Side chain changes in a minibinder against a Kyrpidia MarR regulator

The starting design was a 68-residue minibinder that laid two helices against a MarR family transcriptional regulator from Kyrpidia. Every structure and binding effect described here was computed, not measured.

Target sequence: MKQMEPDPAGLERFFEHLQAVNRYVRGGWFGEPRRQPTRVQWIILRKLQRTGGCSVGELAQRVDVGPSAMSQMLDRLERVGWLSREPDPRDARGRTVRLTPRGEEVVRAVEQEWIRRLAKPFARLESDEQKQLLALMDKLAQFVREEGR

Starting binder: SPNYTPRTRRKLRAVERAIEDTKDIIAILKRALRDSGGSKTVKRLLKEAKLDLDYLKDYRLDVRRTND

In the middle of the interface, binder Ile25, Ile28, Leu29 and Leu45 covered a mostly hydrophobic patch that included target Val40, Val63, Ala69 and Met73. Around it, binder carboxylates paired with target arginines: Asp21 with Arg35 and Arg76, Asp24 with Arg76, and Glu48 and Asp52 with Arg39. The loop between the binder's helices sat by target Asp64.

Round 1 tried Y55S in the second helix, where the tyrosine rested against target Arg23. Predicted binding was essentially unchanged, so the starting design stayed. Serine found no steady partner, which suggests that the ring's contact with Arg23 had been worth little.

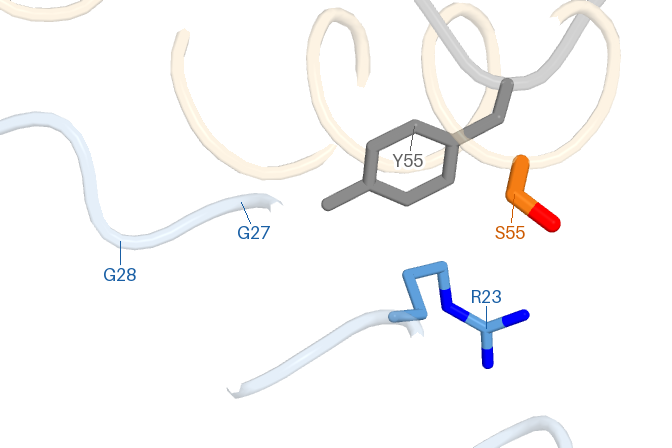
Y55S near target Arg23, Gly27 and Gly28, with the old side chain in gray, the new one in orange and target residues in blue. The close-ups each come from a single predicted structure, whose polar contacts are dashed; only those that persist from model to model count as bonds in the text.

Round 2 made D24A/D52R, replacing the aspartates that paired with target Arg76 and Arg39, respectively. The predicted effect was strongly negative, and the binder could no longer be placed reliably. Removing two salt bridges and putting a positive charge beside Arg39 is a plausible cause, though the two changes cannot be separated.

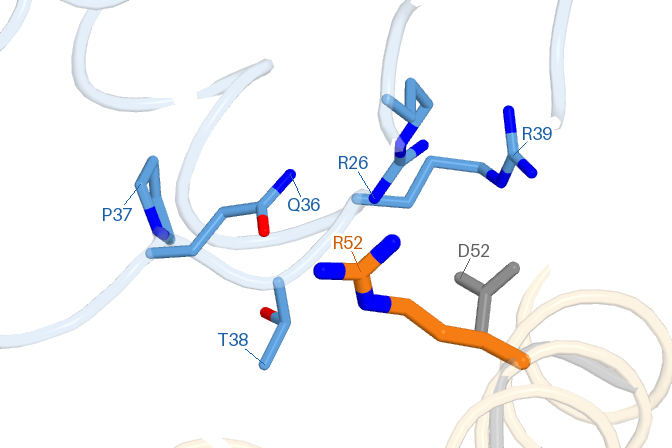
D52R laid onto the earlier design's pose, near target Arg26, Thr38 and Arg39.

Round 3 combined D21E/L29P in the first helix. Asp21 had bridged target Arg35 and Arg76, and Leu29 had touched target Met73. This variant was predicted to bind far more weakly, with no dependable binding geometry. Proline tends to break helices, making it the obvious suspect, but the longer glutamate may also have fitted poorly between the arginines.

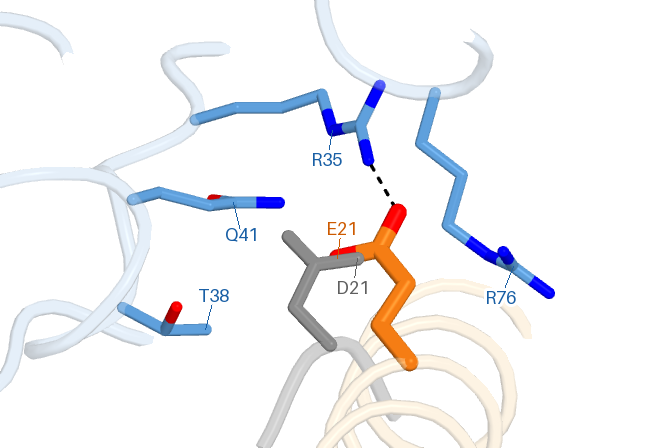
D21E with target Arg35, Thr38, Gln41 and Arg76.

Round 4 introduced S36R at the end of the first helix, where serine had no steady contact with the target. Predicted binding was stronger, and this became the best design so far. The arginine formed a salt bridge with target Asp64 and lay against Val65. Its length probably let it reach an acidic partner that was too distant for serine.

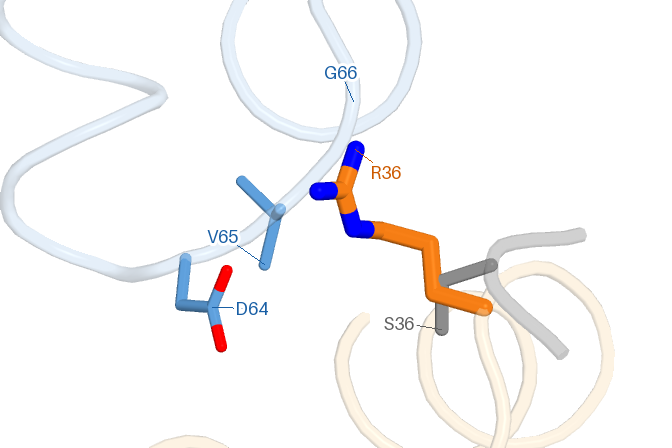
S36R with target Asp64, Val65 and Gly66.

Round 5 tested V42A early in the second helix, where the valine now only grazed target Val63, Asp64 and Val65. The predicted effect was neutral, and the change was not kept. Alanine grazed the same residues, while binder Lys11 gained a contact with target Gly31 and binder Ser39 a hydrogen bond to the Asp64 backbone. Valine's extra bulk apparently added little.

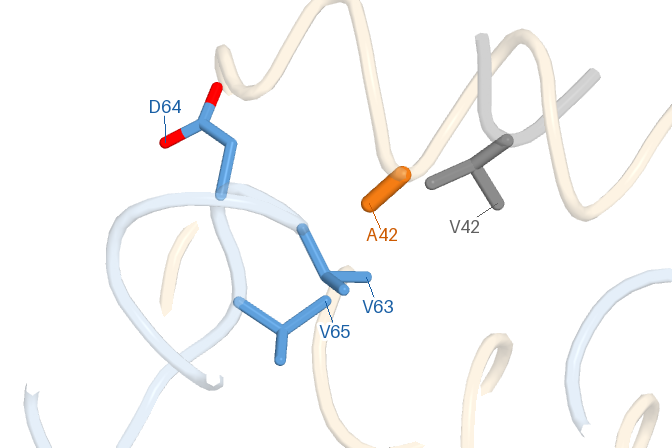
V42A beside target Val63, Asp64 and Val65.

Round 6 made A32M/V42K, changing that same valine along with an alanine that sat against target Val65. The pair was expected to hurt badly and gave no trustworthy pose. Both new side chains are much longer than the old ones, so crowding around Val65 is a reasonable guess.

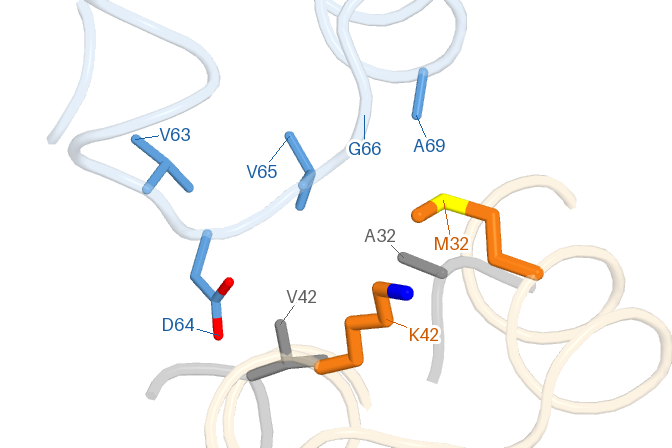
A32M/V42K with target Val63, Asp64, Val65, Gly66 and Ala69.

Round 7 tried L29I on the leucine touching target Met73. Predicted binding was weaker, and the binder's placement became uncertain. Isoleucine is just as large and hydrophobic, but it branches closer to the backbone, so this spot seems sensitive to shape.

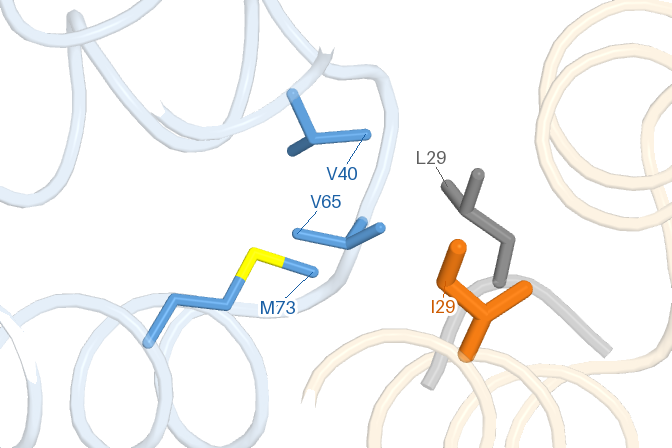
L29I with target Val40, Val65 and Met73.

Round 8 brought D24Q/A32L, at the first helix's contacts with target Arg76 and Val65. It was predicted to diminish binding sharply, leaving no reliable complex to inspect. Glutamine cannot form a salt bridge, and leucine may be too big for the alanine's space. Either could explain the result.

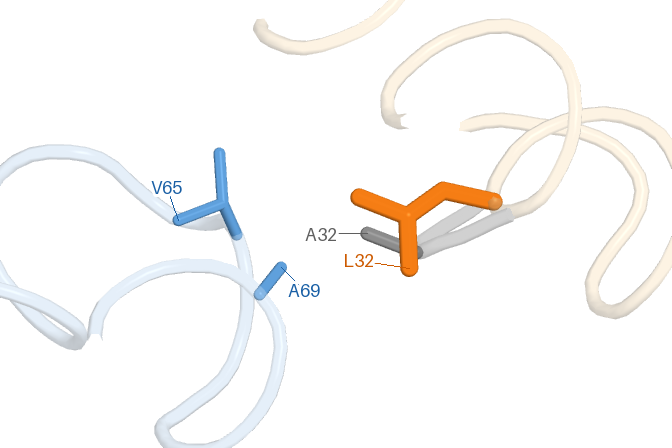
A32L beside target Val65 and Ala69.

Round 9 tested D52N/Y55F. Asp52 had paired with target Arg39, while Tyr55 only brushed target Arg23, Gly27, Trp29 and Phe30. The predicted effect was large and negative, with no well-defined pose. Since position 55 had earlier tolerated serine, the lost charge at 52 looks the likelier cause.

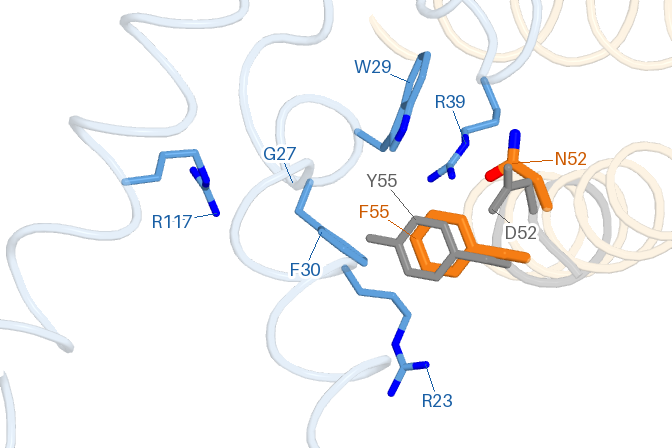
D52N/Y55F with target Arg23, Trp29, Phe30 and Arg39.

Round 10 made D21Y/R31L, at a salt bridge to target Arg76 and a hydrogen bond to target Gln72. Predicted binding was much weaker, and no convincing arrangement emerged. Neither replacement can reproduce the original interaction, so both polar target residues may have lost a partner.

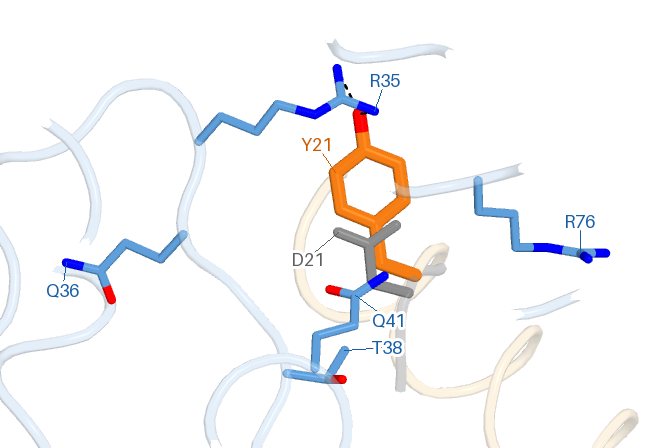
D21Y with target Arg35, Gln36, Thr38, Gln41 and Arg76.

Round 11 tried L56V in the second helix, where leucine leaned on target Trp29. The change was expected to hurt. Valine made no steady contact with the target, probably because it was too short to reach the indole ring.

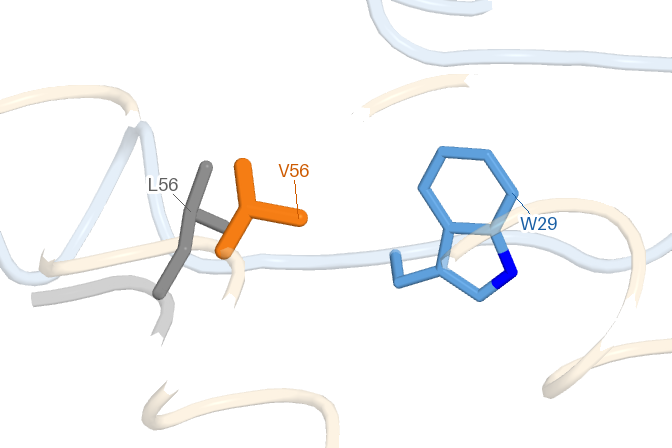
L56V beside target Trp29.

Round 12 returned to the contact with target Met73, using L29V. The variant was predicted to bind far more weakly and had no reliable pose. Valine branches as isoleucine does and is also a carbon smaller, which may be why its penalty was larger.

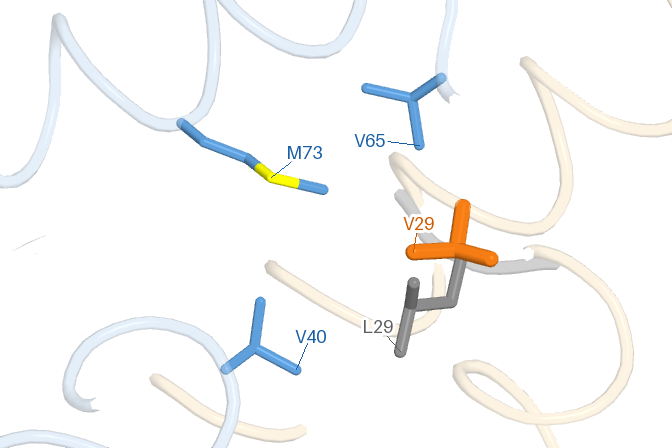
L29V with target Val40, Val65 and Met73.

Round 13 combined R17G/Y59I. Binder Arg17 had lain against target Arg35 despite their like charges, and Tyr59 against target Phe30. Predicted binding hardly moved, so the S36R variant remained the best design so far. Glycine scarcely reached Arg35, while isoleucine kept the Phe30 contact. Binder Asp21 gained a contact with target Gln41, and binder Ile25 lost one with target Thr38. Relief from repulsion may have offset the lost packing and glycine's cost to the helix.

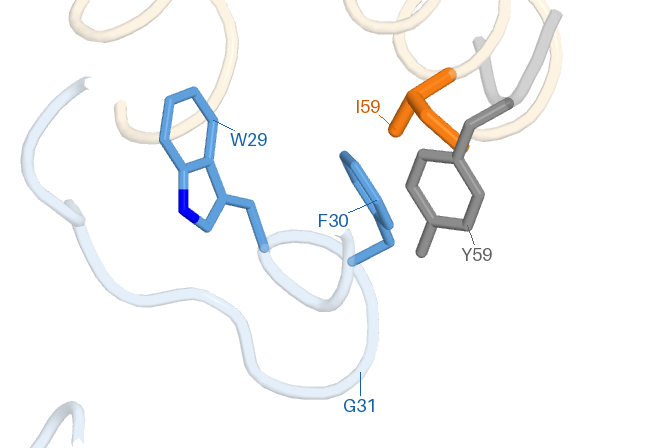
Y59I with target Trp29, Phe30 and Gly31.

Round 14 made I28T/Y59E. Ile28 had nestled among target Ala69, Gln72 and Met73, and Tyr59 had touched target Phe30. The predicted effect was negative, and the pose was uncertain. Both changes put more polar groups against largely nonpolar surfaces, so either could have contributed.

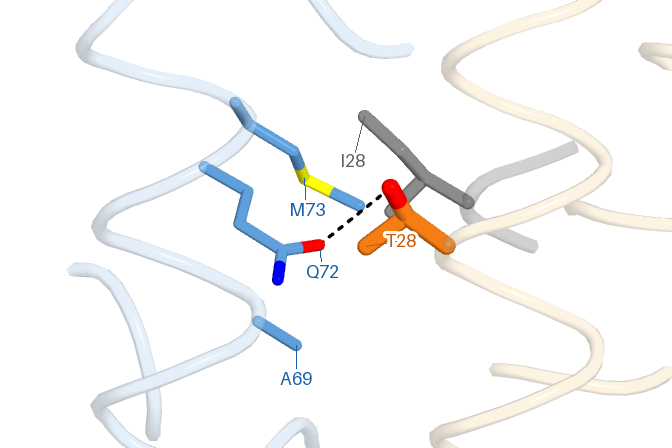
I28T with target Ala69, Gln72 and Met73.

Round 15 tested D52V alone, at the salt bridge to target Arg39. It was predicted to diminish binding greatly, and the binder could not be positioned with confidence. Arginine, asparagine and now valine at this position had all accompanied large losses, which points to a need for the negative charge.

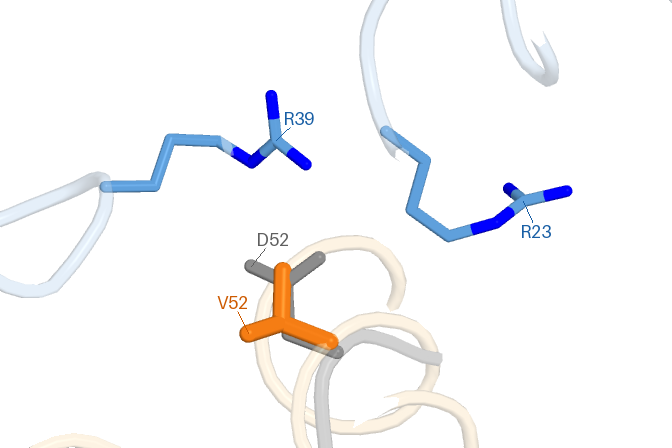
D52V laid onto the earlier design's pose, near target Arg23 and Arg39.

Round 16 introduced A18N in the first helix, where alanine touched target Trp29. The change was expected to help and was carried forward with S36R. Asparagine hydrogen bonded to the backbone of target Gln36. Loops often leave backbone groups unpaired, and the amide probably took advantage of one.

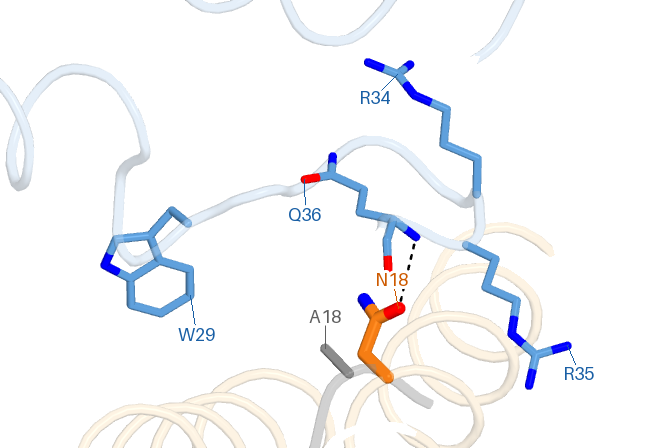
A18N with target Trp29, Arg34, Arg35 and Gln36.

Round 17 tried N18A/Y59R, replacing that hydrogen-bonding asparagine and a tyrosine that now rested on target Gly31. Predicted binding was about the same, and the pair was not adopted. Neither new residue held a steady target contact, though binder Glu48 gained a salt bridge with target Arg39. That may have compensated, but the contacts do not clearly explain why losing Asn18 cost so little.

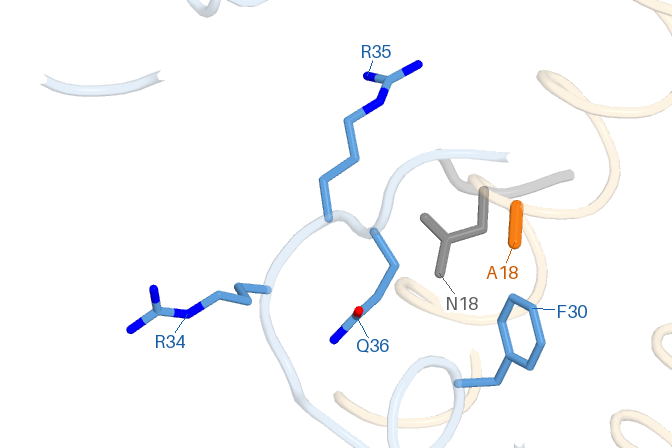
N18A with target Phe30, Arg34, Arg35 and Gln36.

Round 18 made A14Y/T41K at opposite ends of the interface, where Ala14 touched target Pro33 and Thr41 touched target Asp64. The pair was predicted to boost binding, giving a new best design so far. Tyrosine spread along target Pro33, Arg34 and Arg35. Lysine lay against target Val63 and Asp64 and hydrogen bonded to the backbone of Arg62, although this brought two positive charges close. Binder Asn18 also gained packing with target Gln36, while binder Tyr55 met the target's Trp29 and binder Tyr59 bonded to its backbone. Both longer side chains plausibly added useful surface, but neither was tested alone.

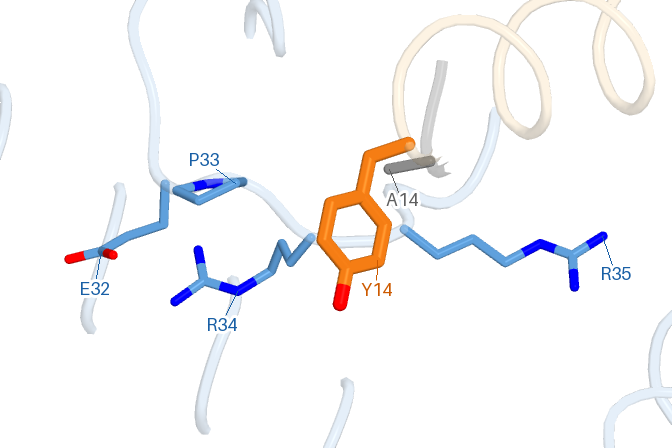
A14Y with target Glu32, Pro33, Arg34 and Arg35.

Round 19 tested R17E/Y59K. Arg17 still lay against target Arg35, and Tyr59 touched target Trp29 and bonded to its backbone. This variant was predicted to bind more tightly, and both changes were kept. Glutamate formed a salt bridge with Arg35. Lysine ran along target Trp29, Phe30 and Pro33 and hydrogen bonded to the backbones of Phe30 and Gly31, while binder Asn18 lost its packing with target Gln36. The gain could reflect turning repulsion into attraction, offering an amine to free carbonyls at the end of a target helix, or both.

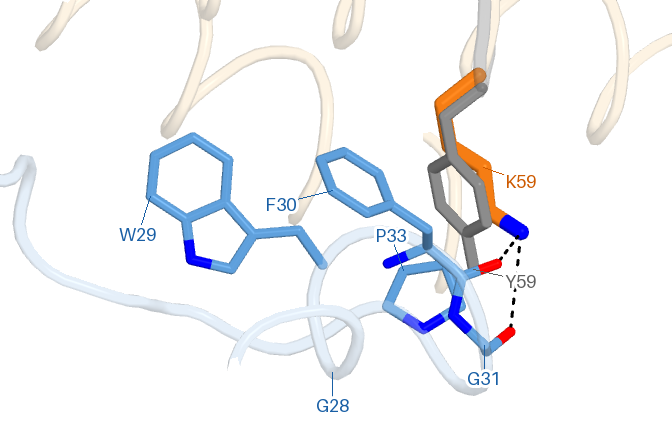
Y59K with target Trp29, Phe30, Gly31 and Pro33.

The best design overall carried A14Y/R17E/A18N/S36R/T41K/Y59K. Its predicted binding was much stronger than that of the starting design, and its interface was modelled with confidence.

Final binder: SPNYTPRTRRKLRYVEENIEDTKDIIAILKRALRDRGGSKKVKRLLKEAKLDLDYLKDKRLDVRRTND

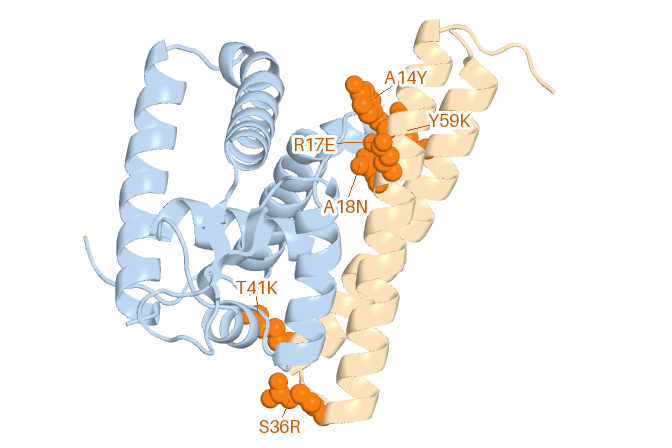
The final complex, with the target in pale blue, the binder in pale orange and side chains that differ from the start as orange spheres.

For this target, the predictions favor a closely fitted hydrophobic center with acidic residues facing the surrounding arginines. Binder Ile25, Ile28, Leu29 and Leu45 cover the patch around target Val40 and Met73. Single changes most clearly support keeping leucine at 29, aspartate at 52 opposite target Arg39, and leucine at 56 against target Trp29. Binder Glu17 and Asp21 suit the region of target Arg35 and Arg76, though that evidence comes from paired changes.

At the edges, the predictions favor side chains that reach the target's loops and exposed backbone. Arg36 and Asn18 in the binder were each expected to help when introduced alone, and Tyr14, Lys41 and Lys59 arrived in favorable pairs. Positions 42 and 55 tolerated smaller residues. The predictions argue against beta-branched residues at 29, a shorter side chain at 56 and loss of the charge at 52. With less certainty, they also discourage proline in the first helix, bulk at 32, a polar residue at 28, and removing the acids at 21 and 24.